A surface made of two short helices and a connecting loop poses a mixed chemical problem: a partner must cover its nonpolar patches while replacing the water around a histidine, acidic side chains and exposed backbone. Such a site, on the helix-hairpin-helix repeat region of competence protein ComEA from Anaerotruncus, was the target for an antibody Fv. All structures were computed, as was every judgment of whether a swap strengthened, weakened or preserved binding; nothing was measured.

Target sequence: MDFKLGYGTLGLIALLLTATLIWYQVENAPLEVPAVIEFTPPPVLDPYPELAGVKININTATAEELDRLPGIGPAKAQAIREYIASHGPFVSVEQLLEVDGIGKETLGEIRRYITLE

Starting Fv: VH: DVQLQESGPSLVKPSQTLSLTCSVTGDSISRRMSSWIRKFPGNRLEYMGYVLLTGHAVYNPSLKSRISITRDTSKNQYYLDLNSVTTEDTATYYCANNGPLYWGQGTLVTVSA VL: DIVLTQSPATLSVTPGNSVSLSCRASQSVNDFLHWYQQKSHESPRLLIKAANILVSGIPSRFSGSGSGTDFTLSINSVETEDFGMYFCQQLGGESRTFGGGTKLEIK

The two are predicted to dock like this:
Amino acid sequence: MDFKLGYGTLGLIALLLTATLIWYQVENAPLEVPAVIEFTPPPVLDPYPELAGVKININTATAEELDRLPGIGPAKAQAIREYIASHGPFVSVEQLLEVDGIGKETLGEIRRYITLE
Amino acid sequence: DVQLQESGPSLVKPSQTLSLTCSVTGDSISRRMSSWIRKFPGNRLEYMGYVLLTGHAVYNPSLKSRISITRDTSKNQYYLDLNSVTTEDTATYYCANNGPLYWGQGTLVTVSA
Amino acid sequence: DIVLTQSPATLSVTPGNSVSLSCRASQSVNDFLHWYQQKSHESPRLLIKAANILVSGIPSRFSGSGSGTDFTLSINSVETEDFGMYFCQQLGGESRTFGGGTKLEIK
Repeated sequence: MDFKLGYGTLGLIALLLTATLIWYQVENAPLEVPAVIEFTPPPVLDPYPELAGVKININTATAEELDRLPGIGPAKAQAIREYIASHGPFVSVEQLLEVDGIGKETLGEIRRYITLE
Repeated sequence: DVQLQESGPSLVKPSQTLSLTCSVTGDSISRRMSSWIRKFPGNRLEYMGYVLLTGHAVYNPSLKSRISITRDTSKNQYYLDLNSVTTEDTATYYCANNGPLYWGQGTLVTVSA
Repeated sequence: DIVLTQSPATLSVTPGNSVSLSCRASQSVNDFLHWYQQKSHESPRLLIKAANILVSGIPSRFSGSGSGTDFTLSINSVETEDFGMYFCQQLGGESRTFGGGTKLEIK
């Protein structure tokens, strides 16, 4: 079937494309969380707290709070808490290397999200 | 299984440096926090400081000007240097690690002219 | 710095009875408090870590309680091997201060 596109038909297509773009911008307006990723879990489930601008205090965090860190599951979170119970609060972030299951790669992943305050 | 043993002089003169060695067997010092604690006459304990597996040392503020804790991972040993000693530094010195969970037997060091 | 005051200085007990030892901090150390036993001519032995966690291999008659500034070591049914010195240690401050100790002795 041949497309016989006159200026009226092109105008209709332009209006539909424009309306679609406006609709898309309205649905994804910056006044709300970007709709493109709307189905992500709530921020409380996000293991990367940088969206709140608040770092996790390693020395006072619960195992559940530690579990939010990248590469830190329940076992590693518990190992961190057990280390603190035995040795007292961390005095440097490099001290995390003494915790079983935390190597240089894991420390590098979490360093920007933690504090010792 | 893990054993720590202090070694060094039992008598040091005032103003000198007290130097002790902790030899560790049954575990690598590169994997554990390594610390020194001393017990004065009269049963008073003082935590002197520690060195982390990274080599970073942390000292009791009361000793910070004259204490050094170092290690040699190839010998599996760590060391205490205490400068400018006085008779008040007479104590039993313990090396300890892992919290500390494991302790050496302790070595009595007397500072006397 | 943080001062730990242990009381009583000496506690006399007949084996089989229960006792409680007190450790009071001059400021909060949260739960960063250890309890040690030291018998004559021995090195200290860690009994309780983080105020209330029993160390593996330590008899269950030992327990710890408290947080902040007031801490208690309890020994249920004291046995003859329990006599000796008991120390608390805080790990909340840089100096990691020890208490002055409580001597547990036979009555």

Below, H: and L: mark the binder's heavy and light chains, each numbered sequentially, and unprefixed residues belong to the target. Each candidate was built from and compared with the reference, the best design up to that point.

What L:p.Ala50Trp did was sharply reduce predicted binding. In CDR-L2, L:Ala50 had rested against Ala85, whereas the tryptophan variant could not be placed reliably on the target. The indole probably needed more room than this close approach to the helix allowed.

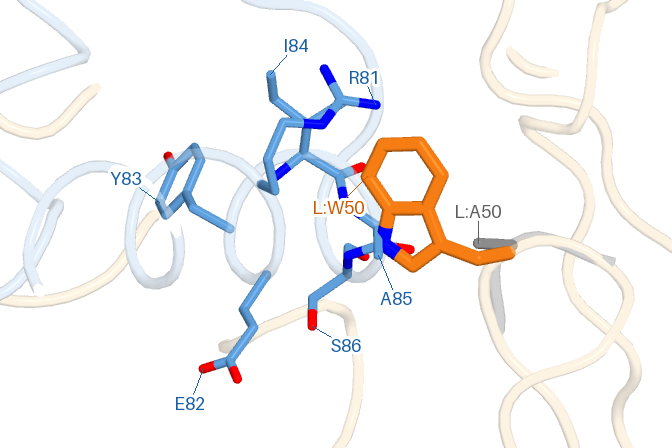
L:p.Ala50Trp overlaid on the earlier pose beside Arg81 through Ser86, with the old side chain gray, the new one orange and target residues blue. In every panel, a dashed line is a polar contact in that particular model; the text goes by what most predictions agree on, which may be fewer bonds.

Relative to the reference, H:p.Gly99Leu made the Fv a far poorer binder in the model. The backbone of H:Gly99, in CDR-H3, had hydrogen-bonded to His87, and with leucine no dependable complex emerged. A side chain here may have obstructed that approach or changed the loop's shape.

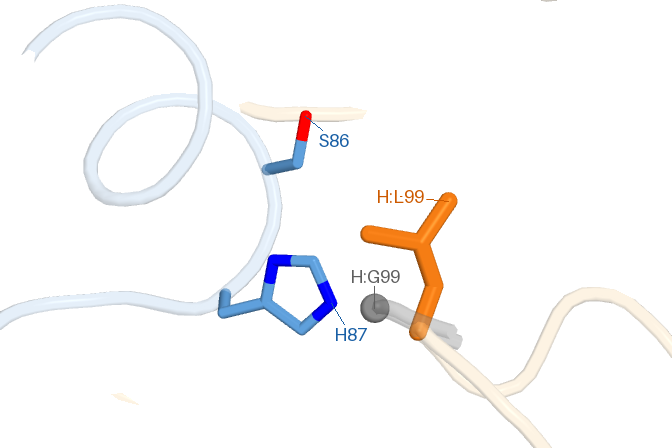
H:p.Gly99Leu with Ser86 and His87.

Within CDR-H1, H:p.Arg32Lys increased predicted affinity and entered the reference. Arginine and lysine both merely grazed Glu98, and both carry a positive charge, so the contacts did not explain the gain.

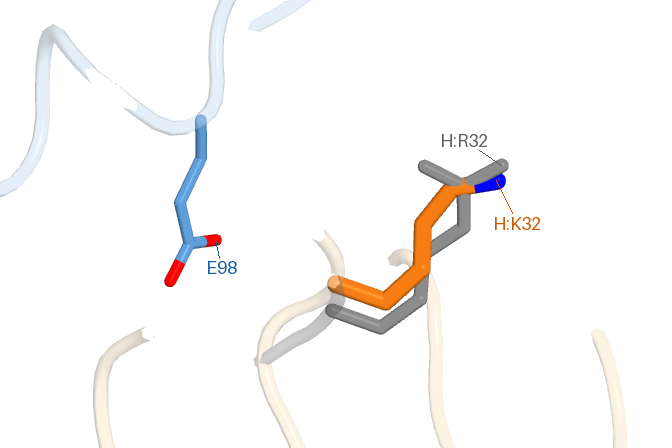
H:p.Arg32Lys beside Glu98.

All told, the L:p.Phe32Tyr variant was predicted to bind about as well as the reference, and it was not kept. L:Phe32, in CDR-L1, lay against Ile84, Gly88 and Pro89, and tyrosine still covered Ile84 and Pro89. The shared aromatic ring apparently did the work, with no benefit from the hydroxyl.

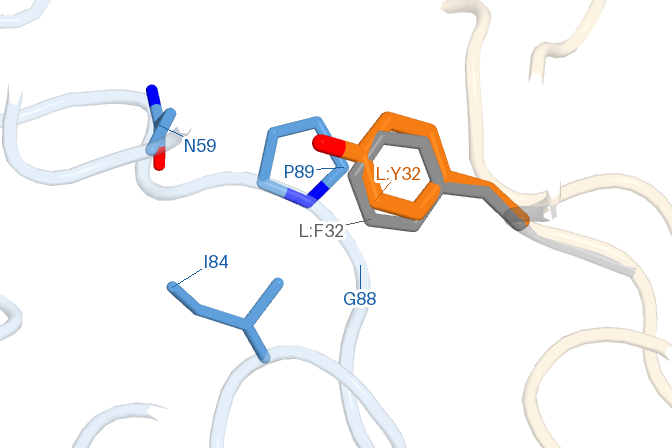
L:p.Phe32Tyr with Asn59, Ile84, Gly88 and Pro89.

For L:p.Phe32Glu, computed binding was steeply down. The ring's packing on Ile84, Gly88 and Pro89 gave way to an uncertain placement of the whole binder. A carboxylate is costly to strip of water, and this largely nonpolar patch presumably offered little in return.

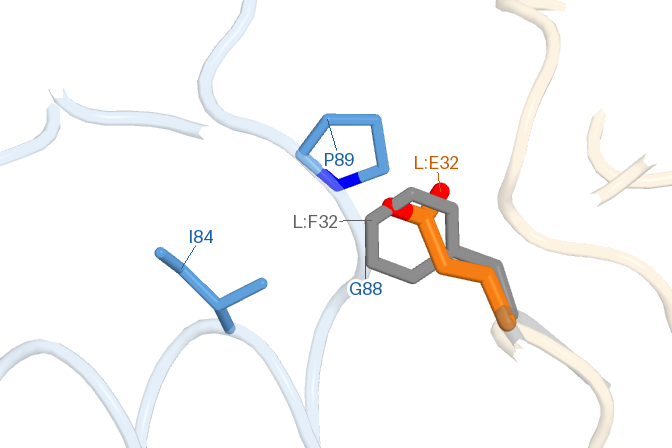
L:p.Phe32Glu overlaid on the earlier pose, near Ile84, Gly88 and Pro89.

Together, H:p.Arg31His, H:p.Lys32Arg, H:p.Met33Ile and L:p.Leu91Ile greatly reduced predicted binding. In the reference, H:Arg31 had hydrogen-bonded to the Val99 backbone and H:Lys32 had brushed Glu98. H:Met33 had packed against His87 while its backbone bonded to Glu98, and L:Leu91, in CDR-L3, had covered His87 and Gly88. The candidate had no reliable binding geometry. Beta-branched isoleucines may have fitted poorly around His87, but no single swap could be blamed.

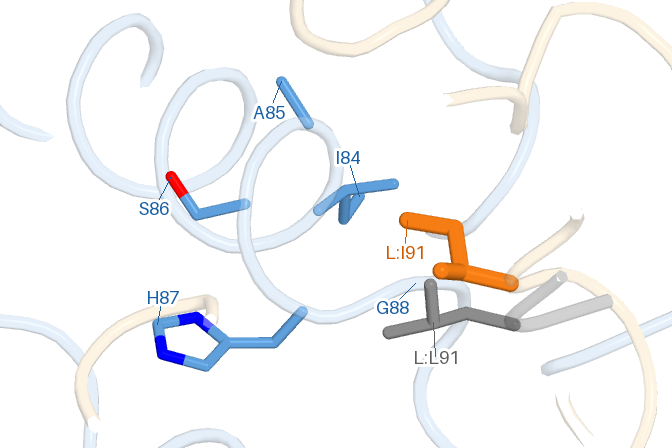
L:p.Leu91Ile with Ile84 through Gly88.

Compared with the reference, H:p.Tyr50Ile gave a much poorer predicted binder. H:Tyr50, in CDR-H2, had only skimmed Val91 and Gln95, yet its replacement left no convincing complex. Such light contacts did not account for the loss; the ring may instead have supported neighbouring binder residues.

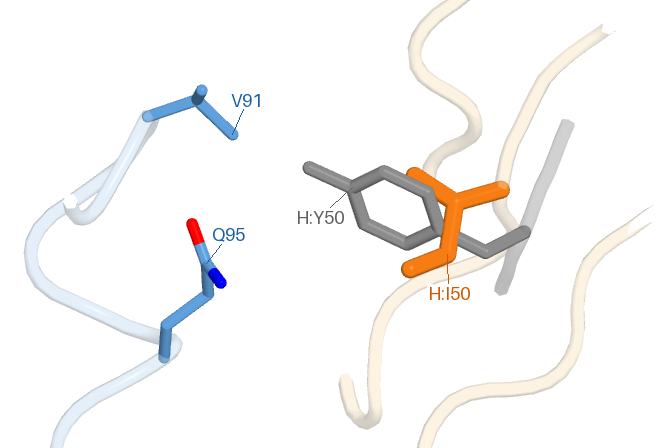
H:p.Tyr50Ile near Val91 and Gln95.

Within CDR-H3, H:p.Pro100Glu raised computed affinity and was carried forward. Neither residue made a lasting contact with the target, but H:Arg31 gained a hydrogen bond to the Ile102 backbone. The benefit seemed indirect, perhaps a small adjustment of the binder once proline no longer constrained the loop.

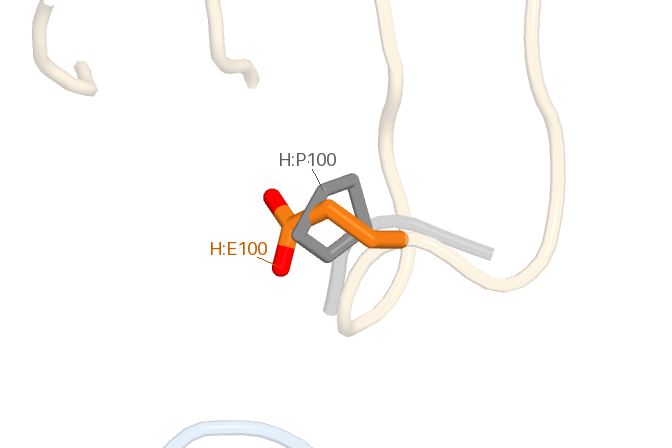
H:p.Pro100Glu, with no target residue close enough to be drawn.

Taken as a whole, the candidate with H:p.Leu52Lys, H:p.Gly99Leu, L:p.Phe32Met and L:p.Ala50Phe was expected to bind far more weakly. The original residues had engaged Gln95, His87, the patch around Pro89, and Ala85, respectively, and their replacements yielded no trustworthy arrangement. H:p.Gly99Leu had already been damaging alone and might have sufficed, leaving the other effects unresolved.

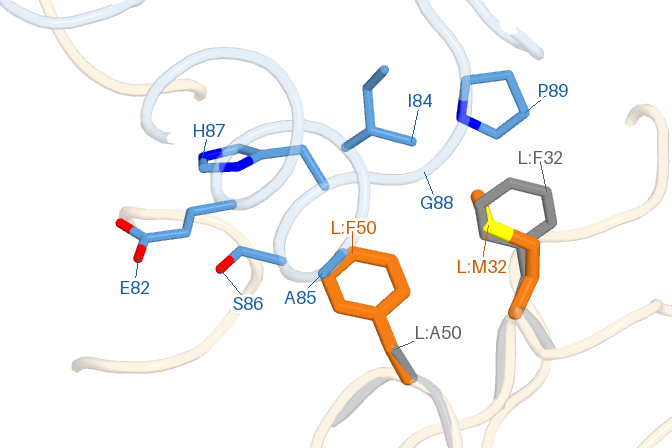
L:p.Phe32Met and L:p.Ala50Phe overlaid on the earlier pose, with Glu82 and Ile84 through Pro89.

With H:p.Tyr50Leu, predicted binding was down. Tyrosine's glancing contact with Val91 disappeared, leucine found no stable partner, and H:Arg31 lost its bond to Ile102. Like the isoleucine result, this suggested that an aliphatic side chain could not replace tyrosine as a support for the binding surface.

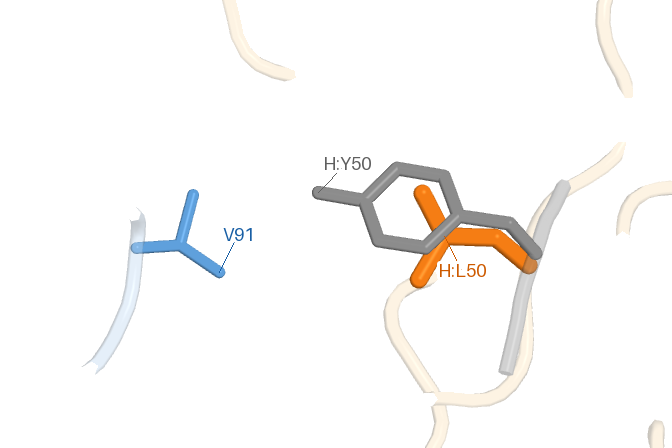
H:p.Tyr50Leu near Val91.

What H:p.Ser30Ala, H:p.Arg31His, H:p.His56Leu and L:p.Gly92Gln did together was boost modelled binding, and all four joined the reference. H:Ala30, like the serine before it, had no persistent target contact. H:His31 gave up arginine's hydrogen bonds to the backbone of Leu97, Val99 and Ile102, and only brushed Leu97 and Glu98. At previously unengaged positions, H:Leu56 in CDR-H2 now grazed Val91 and Ser92, and L:Gln92 in CDR-L3 just reached Pro89. Broader coverage of the rim may have helped, but these faint contacts neither clearly explained the gain nor singled out a swap.

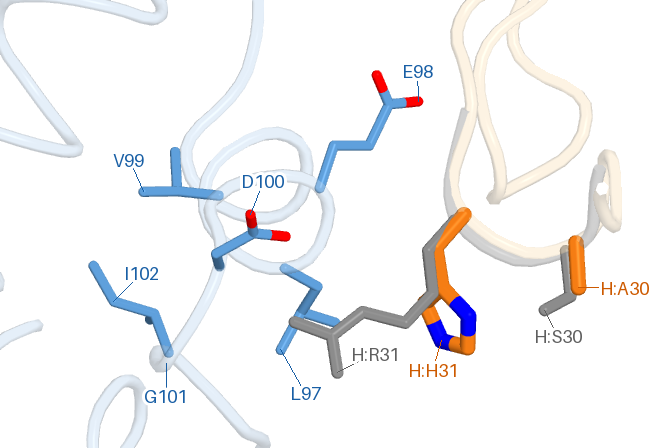
H:p.Arg31His and H:p.Ser30Ala with Leu97 through Ile102.

Relative to this reference, H:p.Leu56Met, H:p.Val58Ala, H:p.Asn98Thr and L:p.Phe32His made a roughly equivalent binder in the model and were not adopted. H:Met56 grazed only Ser92, H:Ala58 lost valine's faint contact with Val91, and H:Thr98 skimmed His87 as asparagine had. L:His32 kept only the packing on Pro89. Elsewhere, H:Leu52 gained contact with Glu98, while H:Thr54 lost its packing on Glu94. Histidine's flat ring may have stood in for phenylalanine, or gains and losses may have cancelled.

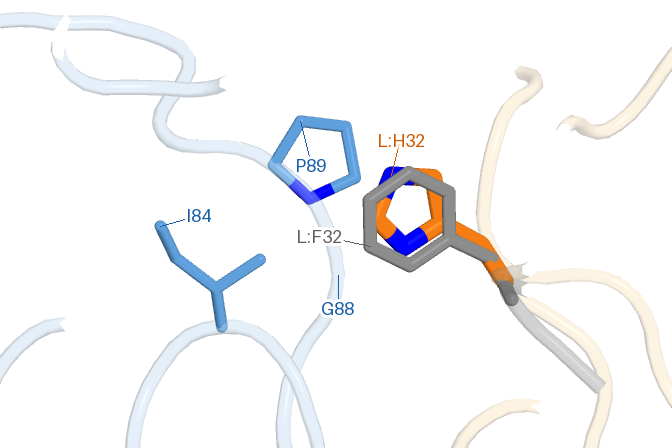
L:p.Phe32His with Ile84, Gly88 and Pro89.

Within CDR-H3, H:p.Gly99Tyr greatly decreased predicted affinity. Tyrosine lay against Tyr83, Ser86 and His87 and hydrogen-bonded to Glu98. However, glycine's backbone bond to His87 was gone, as was the bond from the H:Met33 backbone to Glu98. Together with the leucine result, this implied that a close backbone approach mattered more here than added side-chain contact.

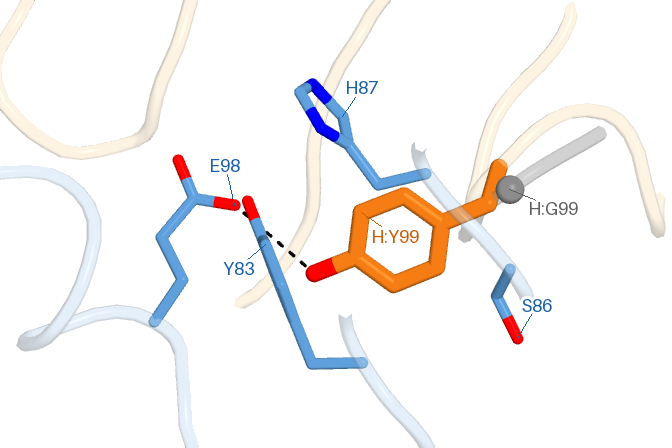
H:p.Gly99Tyr with Tyr83, Ser86, His87 and Glu98.

All told, the H:p.His31Leu variant was computed to bind much as before, and histidine stayed. Both side chains touched Leu97 and Glu98 only lightly, which was consistent with a tolerant position at the edge of the site.

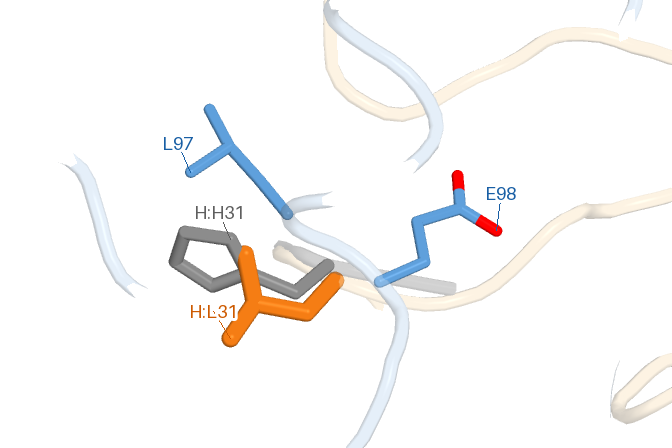
H:p.His31Leu near Leu97 and Glu98, with the old binder overlaid on the new pose.

For H:p.Leu52Trp, expected binding was down. In CDR-H2, leucine had rested on Gln95; tryptophan spread across Ser92, Glu94, Gln95 and Glu98, and H:Tyr50 gained a hydrogen bond to Gln95. Yet H:Met33 lost its backbone bond to Glu98, and H:Thr54 no longer packed against Glu94. The larger ring seemed to win its contacts by displacing more useful ones.

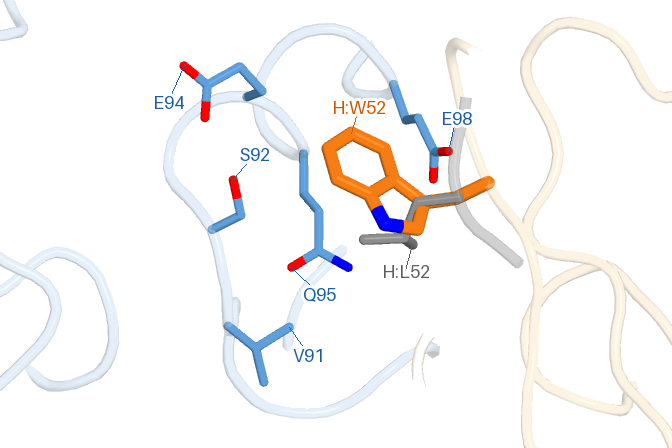
H:p.Leu52Trp with Val91, Ser92, Glu94, Gln95 and Glu98.

The combination of H:p.Tyr50Leu, H:p.Asn98Leu, L:p.Phe32Leu and L:p.Leu91Ala severely reduced predicted binding. The original heavy-chain residues had grazed Val91 and His87, while the light-chain pair had covered Ile84 and His87 through Pro89. No credible complex remained. H:p.Tyr50Leu had been unfavorable alone, and thinner packing over the target loop plausibly added to the loss, although the contributions could not be separated.

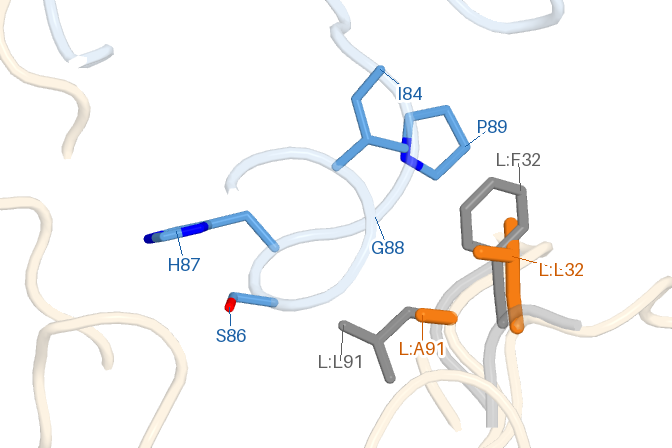
L:p.Phe32Leu and L:p.Leu91Ala overlaid on the earlier pose, with Ile84 and Ser86 through Pro89.

The best design overall carried H:p.Ser30Ala, H:p.Arg31His, H:p.Arg32Lys, H:p.His56Leu, H:p.Pro100Glu and L:p.Gly92Gln. It was predicted to bind far better than the starting Fv, and its interface was modelled with confidence.

Final Fv: VH: DVQLQESGPSLVKPSQTLSLTCSVTGDSIAHKMSSWIRKFPGNRLEYMGYVLLTGLAVYNPSLKSRISITRDTSKNQYYLDLNSVTTEDTATYYCANNGELYWGQGTLVTVSA VL: DIVLTQSPATLSVTPGNSVSLSCRASQSVNDFLHWYQQKSHESPRLLIKAANILVSGIPSRFSGSGSGTDFTLSINSVETEDFGMYFCQQLQGESRTFGGGTKLEIK

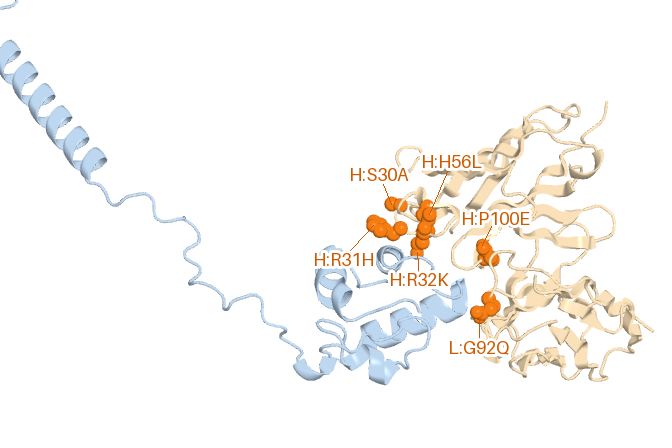
The final complex, with the target pale blue, the binder pale orange and side chains that differ from the start as orange spheres.

The predictions favored a close fit around His87 and Glu98. His87 was held between the nonpolar side chains of H:Met33 and L:Leu91, bonded to the backbone of H:Gly99, and offered its own backbone to L:Arg96. Glu98 hydrogen-bonded to the backbones of H:Met33 and H:Leu53. Around this core, medium-sized H:Leu52, H:Leu53 and H:Thr54 packed along the helix from Glu94 to Glu98, while polar L:His34 and L:Lys49 bonded to Ser86. The models also preferred a small residue at L:Ala50, an aromatic ring at L:Phe32 over Pro89, and the retention of H:Tyr50.

Predicted gains came from swaps at the periphery that left these residues in place. The changes to avoid were bulk at H:Gly99, L:Ala50 or H:Leu52, a negative charge at L:Phe32, an aliphatic replacement for H:Tyr50, and extra contact bought at the expense of the binder's backbone hydrogen bonds to His87 and Glu98.